Target, a DUF1934 domain-containing protein from Mycoplasma struthionis: MYLKYLLLSSNQNIEPSFESDYLKYTEETEGEFIVIKYKDLENNEASLRVSNNEAQIIFNGNKMDLALKRKVSNTFYFGEIKITFDCFLTSIVVKNKIIELNYDLLQNDTIIVSNIARFEFYKEKGGQLK
Starting binder, a 63-residue minibinder: MSAEEELDKLSDEAEEILKSGNATKEEILKAIKKFERFRKRNGKNREAEVVLAMLIPLAIFKQ

Co-folded model of the target and the binder:
Amino acid sequence: MYLKYLLLSSNQNIEPSFESDYLKYTEETEGEFIVIKYKDLENNEASLRVSNNEAQIIFNGNKMDLALKRKVSNTFYFGEIKITFDCFLTSIVVKNKIIELNYDLLQNDTIIVSNIARFEFYKEKGGQLK
Amino acid sequence: MSAEEELDKLSDEAEEILKSGNATKEEILKAIKKFERFRKRNGKNREAEVVLAMLIPLAIFKQ
């Protein structure tokens, strides 16, 4: 009933990581998609909509569309700032306890950074993955 | 301050954000704003774009 998400970067120069707190979530099925919805401690809405070959991540008014082995242009908004990158989903793992998205950010068809977004699902806070 | 010196300073600040995992959303957004201003003044720079591309997912996912 809780998720944590982690950001890992596989850029050769910098390997940052981020790990969220335990967040309550709901899960729905929409055709071939699993839809995960959760709120952070500030009540910002977030969702992950994922199938075997595409994903959409929505966080606080931003949207990232990913498609396996296909380039998708995404524009990100941070107040007045508007930044566009092409995104390329290289692999996707959808399992009972884990959803993992490996994607590249591109500029002019050149990979500039590779990221891993990993979602882990728990029954209890501080529990182990099942 | 030259563009190269400014980029070095901005990159050092961003590296601390990316390493710590404890940066606030406000700190991350402030860093993104500094890189966007750098981009407007100096055009796209590959090193700066790499750092900006790493900050964006963090700004999106960190609540």

The site on the target was mostly β-strand, with a few loop residues at its edges. It was rich in hydrophobic side chains, among them L7, I57, F59, F76, F78, I83, F85, I112 and V113, with polar groups such as Q107, N115 and Y103 set among them. The starting binder covered it mainly with its third helix. There, binder residues L52, A53, M54, I56, I60 and F61 lay against the hydrophobic surface, while E49 hydrogen-bonded to target Q107. Helix 2 added L29, I32, K33 and E36 around target F78 and I81.

All structures here are models, and every effect on binding is a computed judgement, drawn from how a structure prediction model rated the interface, not a laboratory measurement. Each variant was compared with the parent, meaning the best design up to that point.

## Variant 1: F61->Y

Binder F61 sat near the end of helix 3. Its side chain lay against target Y5, L7, I57, F59 and M64, and its backbone hydrogen-bonded to Y5. The change added a hydroxyl to the ring. The variant was predicted to bind more weakly, and the starting design remained the parent. The model did not place the new tyrosine reliably, so its contacts cannot be compared. One possible reason is the cost of putting a polar hydroxyl into a largely hydrophobic pocket.

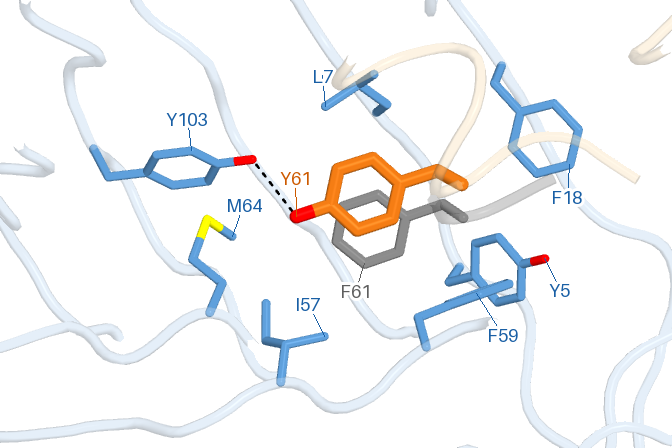
Binder change F61->Y, with the old side chain in gray, the new one in orange and target residues Y5, L7, F18, I57, F59, M64 and Y103 in blue. Throughout, dashed lines are the polar contacts of just the one model drawn; some don't hold up in repeat predictions, and the text doesn't count them.

## Variant 2: L18->F

Binder L18, on helix 1, only grazed target I14 and S17 at the edge of the site. Phenylalanine put a larger, aromatic side chain there. Predicted binding was essentially unchanged, and the parent stayed in place. F18 made only slight contact with target Q12, and A53 lost its contact with I112. The extra bulk probably found little surface to cover.

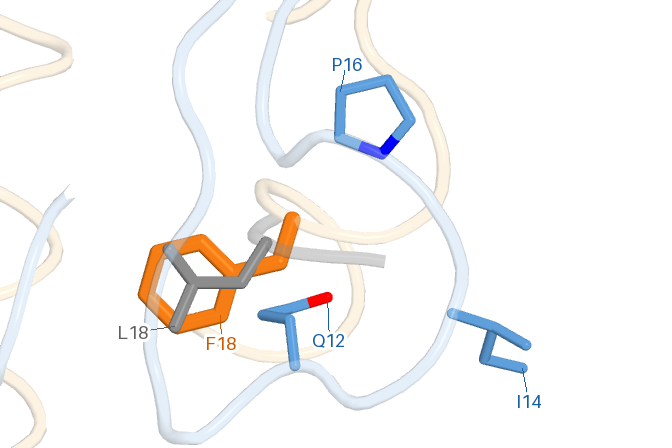
Binder change L18->F, shown with target residues Q12, I14 and P16.

## Variant 3: A53->G

Binder A53 faced the target from the middle of helix 3, against F85, I112 and V113. Glycine removed its methyl group. This variant was predicted to bind more tightly than the parent and replaced it. G53 kept only light contact with target F85, L105, V113 and N115. Since the residue itself touched less, the gain may have come from relieved crowding, though the contacts do not prove it.

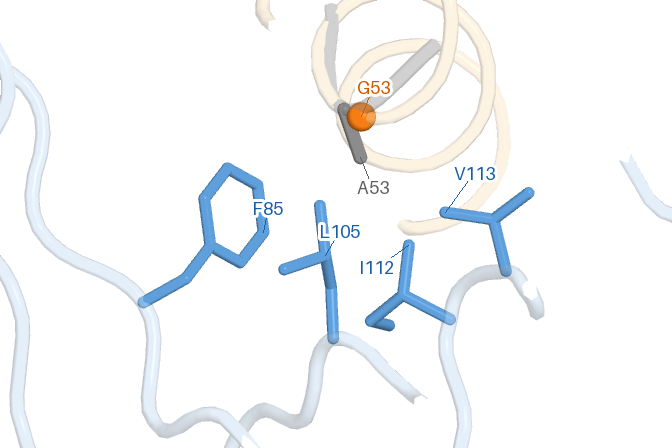
Binder change A53->G, shown with target residues F85, L105, I112 and V113.

## Variant 4: M1->Q

Binder M1 lay in the loop at the start of the chain and had no lasting contact with the target. Glutamine exchanged a hydrophobic side chain for a polar one. The predicted binding was about equal to the parent's, so the parent was kept. Q1 made no lasting contact either, which fits a position away from the interface.

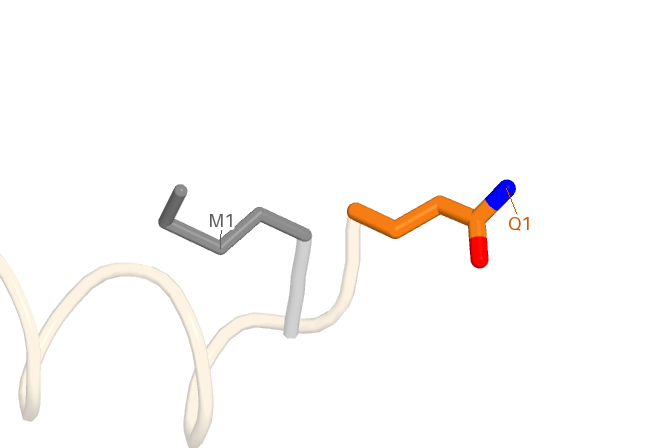
Binder change M1->Q, with no target residue close enough to be drawn.

## Variant 5: L18->A, K44->M, F61->Y and Q63->N

Four binder positions changed together. L18 had no steady contact in this parent, and K44 lay against target Q107. F61 held its hydrophobic pocket and its backbone hydrogen bond to Y5, while Q63 touched F18, S20 and D40. The combination was predicted to bind more weakly than the parent, which was retained. None of the four new residues was placed reliably, so the contacts explain little, and the loss cannot be assigned to any one change.

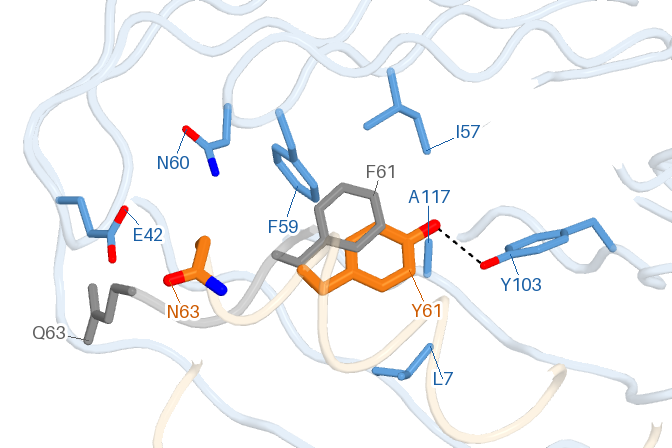
Binder changes F61->Y and Q63->N, shown with target residues L7, E42, I57, F59, N60, Y103 and A117.

## Variant 6: L52->M

Binder L52, on helix 3, rested on target I83. Methionine is also hydrophobic but is longer and unbranched. The variant was predicted to bind more weakly, and the parent did not change. M52 had no dependable modelled position. Its more flexible side chain may have suited this spot less well than the compact leucine.

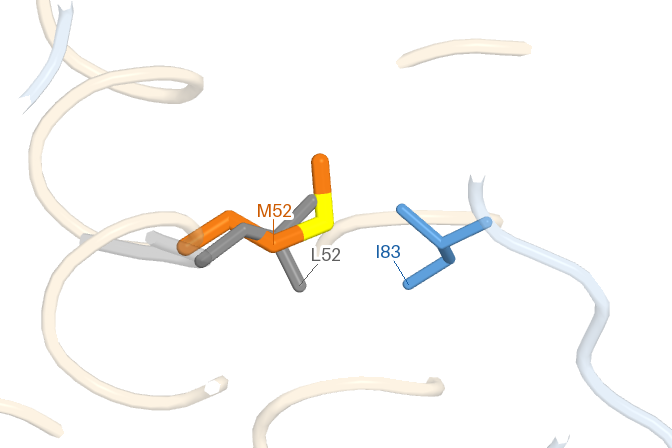
Binder change L52->M, shown with target residue I83.

## Variant 7: K44->R

Binder K44, in the loop before helix 3, lay against target Q107. Arginine kept the positive charge on a larger head group. No clear difference in binding was predicted, and the parent stood. R44 touched Q107 as the lysine had, consistent with the charge and general reach being preserved.

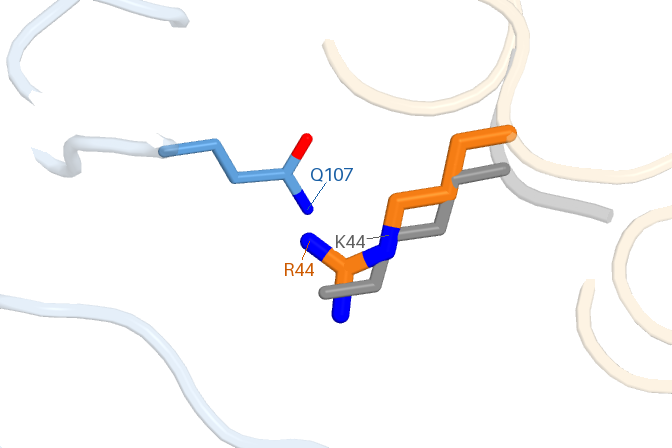
Binder change K44->R, shown with target residue Q107.

## Variant 8: P57->S and F61->Y

Binder P57, on helix 3, made marginal contact with target L7, Y103 and N115. F61 still filled its pocket beside Y5, L7, I57, F59 and M64. The two changes together brought in two hydroxyl groups. The pair was predicted to bind more tightly than the parent and became the new one. S57 hydrogen-bonded to target N115, and Y61 to Y103, while Y61 also kept its backbone bond to Y5. New polar partners are a plausible reason, but this variant alone did not separate the two changes.

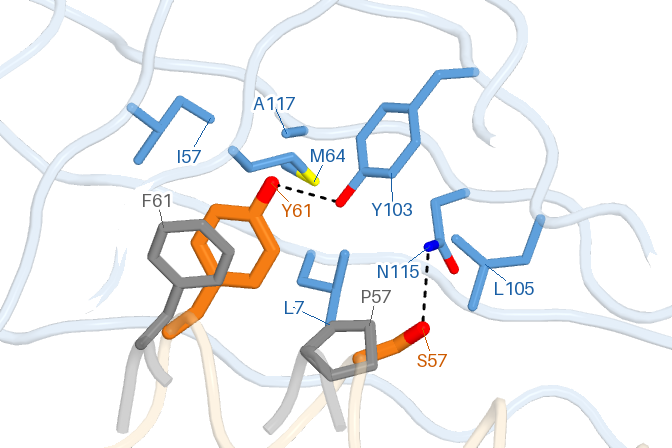
Binder changes F61->Y and P57->S, shown with target residues L7, I57, M64, Y103, L105, N115 and A117.

## Variant 9: Y61->T

In the new parent, binder Y61 lay against target Y5, L7, I57 and A117 and hydrogen-bonded to Y103. Threonine kept a hydroxyl but removed the ring. The variant was predicted to bind much more weakly, so the parent was kept. T61 retained the backbone bond to Y5 and touched L7 and F18, but lost I57, A117 and Y103. The likely reason is that threonine was too small to fill the space left by the aromatic ring.

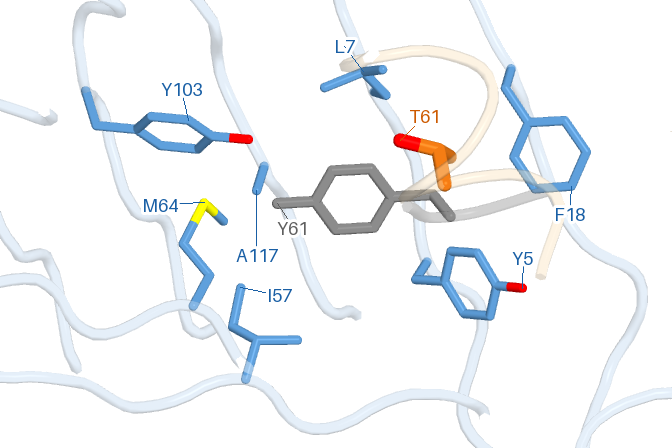
Binder change Y61->T, shown with target residues Y5, L7, F18, I57, M64, Y103 and A117.

## Variant 10: E49->Q

Binder E49, on helix 3, lay against target Q107 and hydrogen-bonded to it. Glutamine has nearly the same size but no charge. Binding was predicted to be much weaker, and the parent was retained. Q49 still touched Q107, but the hydrogen bond was gone. The loss of the negative charge, and of the bond with it, probably mattered more than shape.

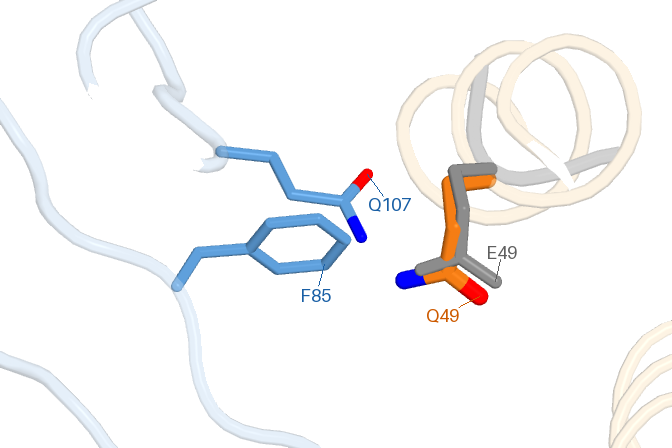
Binder change E49->Q, shown with target residues F85 and Q107.

## Variant 11: A59->L and Y61->L

Binder A59 touched target F78, and Y61 held its aromatic position with the hydrogen bond to Y103. Both became leucine, one gaining bulk and the other losing its ring and hydroxyl. The double variant was predicted to bind more weakly, leaving the parent in place. L59 still met F78. L61 kept Y5 and L7 but lost I57, A117 and Y103, a likely contributor, although the two changes were not tested apart.

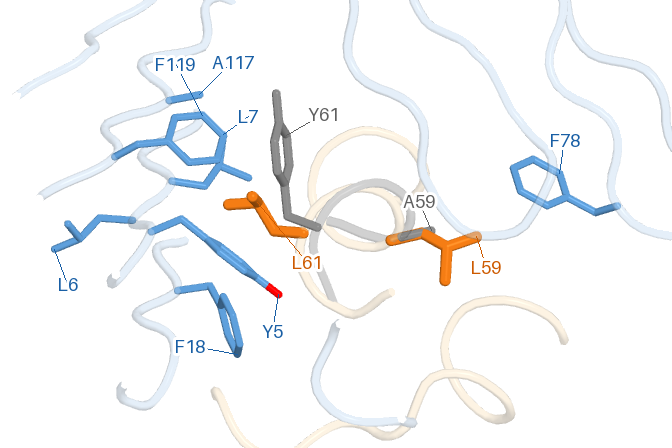
Binder changes Y61->L and A59->L, shown with target residues Y5, L6, L7, F18, F78, A117 and F119.

## Variant 12: Y61->F

This change took the hydroxyl off binder Y61, and with it the means to hydrogen-bond to target Y103, while leaving the ring. The variant was predicted to bind more tightly and became the parent. F61 kept Y5, L7, I57 and A117 and added F59 and M64, so wider hydrophobic contact may have outweighed the lost bond. This parent differed from that of Variant 8 only by S57, which isolates P57->S as a predicted improvement.

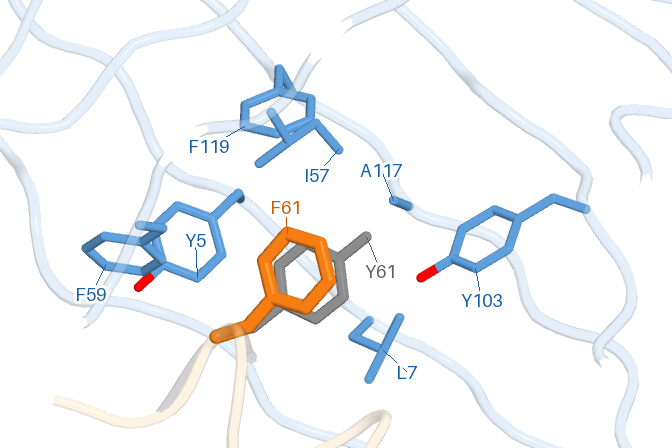
Binder change Y61->F, shown with target residues Y5, L7, I57, F59, Y103, A117 and F119.

## Variant 13: M54->K

Binder M54, on helix 3, nestled among target S9, S10, N11, I14, P16 and V113. Lysine is of similar length but carries a positive charge. The variant was predicted to bind much more weakly, and the parent stayed. K54 kept only a slight contact with V113. A charged group probably fitted poorly beside I14, P16 and V113.

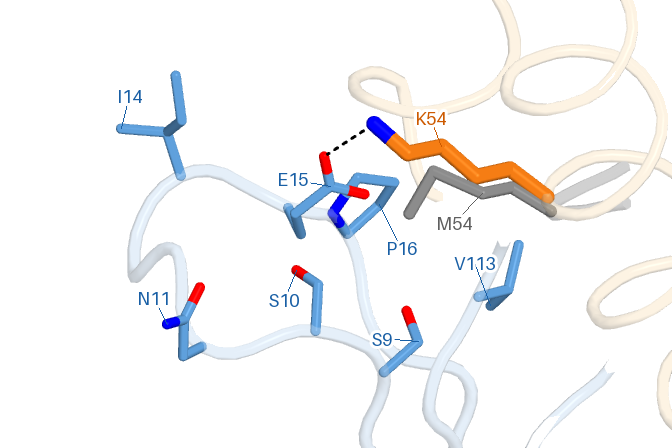
Binder change M54->K, shown with target residues S9, S10, N11, I14, E15, P16 and V113.

## Variant 14: E27->D

Binder E27, on helix 2, had no steady contact with the target. Aspartate kept the charge on a shorter side chain. Predicted binding held level with the parent, which was not replaced. D27 made no steady contact either, as expected for a residue outside the interface.

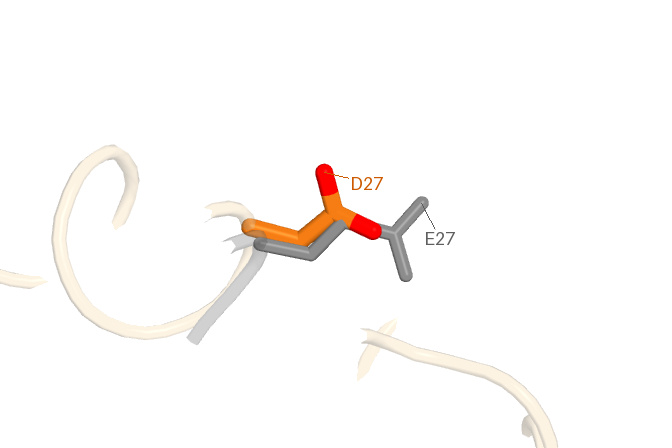
Binder change E27->D, with no target residue close enough to be drawn.

## Variant 15: E36->D, R46->Y, I56->V and F61->Y

Binder E36 touched target I81. R46 lay against T110 and hydrogen-bonded to the backbone of I111. I56 met F76, F78 and I83, and F61 filled its usual pocket. Together, the four changes were predicted to bind more tightly than the parent, and the variant took its place. D36 kept I81, Y46 touched T110 and I112, and V56 reached F85 as well as its earlier partners. Y61 regained the hydrogen bond to Y103 but lost F59 and M64. Added contact with hydrophobic residues may have helped, but no single change can be credited.

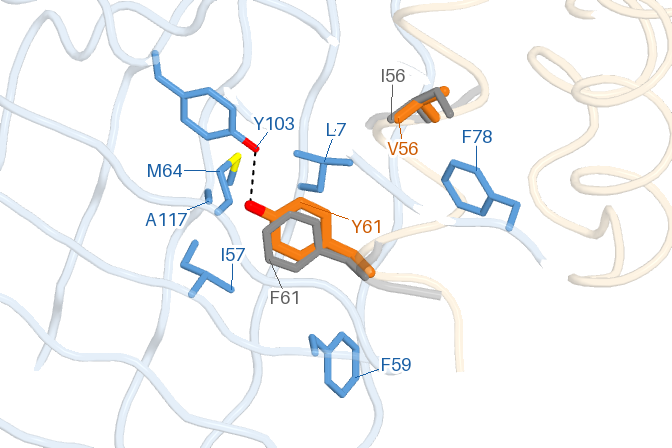
Binder changes F61->Y and I56->V, shown with target residues L7, I57, F59, M64, F78, Y103 and A117.

## Variant 16: L18->K, E49->A, Y61->R and Q63->E

In this parent, binder L18 lay against target I14 and P16, and E49 hydrogen-bonded to Q107 and touched I112. Y61 held its pocket and its bond to Y103, and Q63 met F18, D40 and L41. The combination was predicted to bind much more weakly, so the parent was kept. A49 lost the bond to Q107, R61 lost I57, A117 and Y103, and E63 sat near the like-charged D40. Any of these could have contributed, and the variant does not rank them.

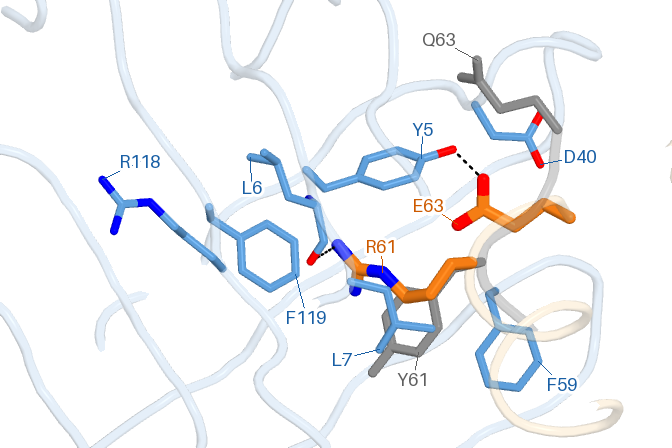
Binder changes Y61->R and Q63->E, shown with target residues Y5, L6, L7, D40, F59, R118 and F119.

## Variant 17: L52->F

Binder L52 now rested on both target I83 and F85. Phenylalanine offered a larger, aromatic surface. The variant was predicted to bind more weakly, and the parent remained. F52 kept both contacts, but elsewhere I32 lost F78, V56 lost F76 and Q63 lost F18. The bulkier ring may have disturbed the surrounding fit.

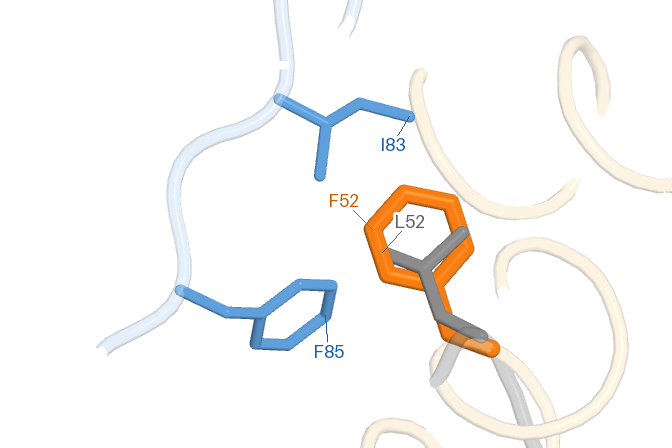
Binder change L52->F, shown with target residues I83 and F85.

## Final design

The best design was the parent set by Variant 15. It carried E36->D, R46->Y, A53->G, I56->V, P57->S and F61->Y, and was predicted to bind much more tightly than the starting binder.

Final binder: MSAEEELDKLSDEAEEILKSGNATKEEILKAIKKFDRFRKRNGKNYEAEVVLGMLVSLAIYKQ

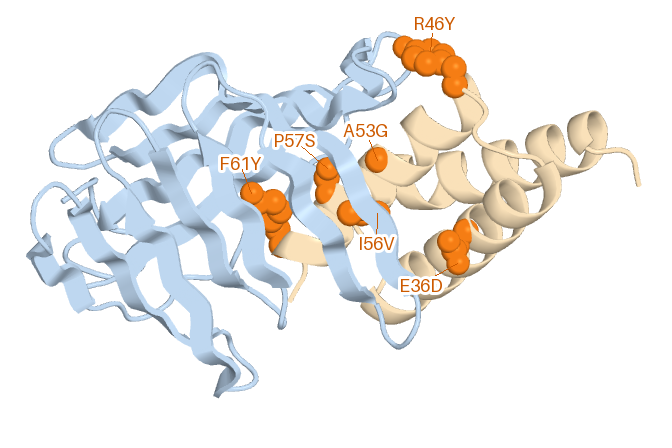
The whole final complex, with the target in pale blue, the binder in pale orange and the side chains that differ from the start as orange spheres.

## What this target wants from a binder

The predictions favor a third helix that sets hydrophobic side chains against the strands, with polar groups only where the target offers a partner. Position 61 needs an aromatic ring. Phenylalanine and tyrosine each did better in some backgrounds, whereas threonine alone was much worse, and leucine and arginine appeared only in weaker combinations. Position 52 favors leucine over both methionine and phenylalanine, and position 54 favors methionine over a charged lysine.

Position 49 calls for glutamate facing target Q107, since even the close mimic glutamine was predicted to cost a great deal. Serine at 57, near target N115, and glycine at 53 were both favored over the original residues. Aspartate at 36, tyrosine at 46 and valine at 56 belong to the best design, but they arrived together with a change at 61, so their separate value is unknown.

The clearest things to avoid are a positive charge at 54, the loss of the acid at 49 and the loss of the ring at 61. An acidic residue at 63, near target D40, is a reasonable concern but was never tested alone. Positions 1 and 27, away from the interface, tolerated the changes tried there, as did 44 when lysine became arginine.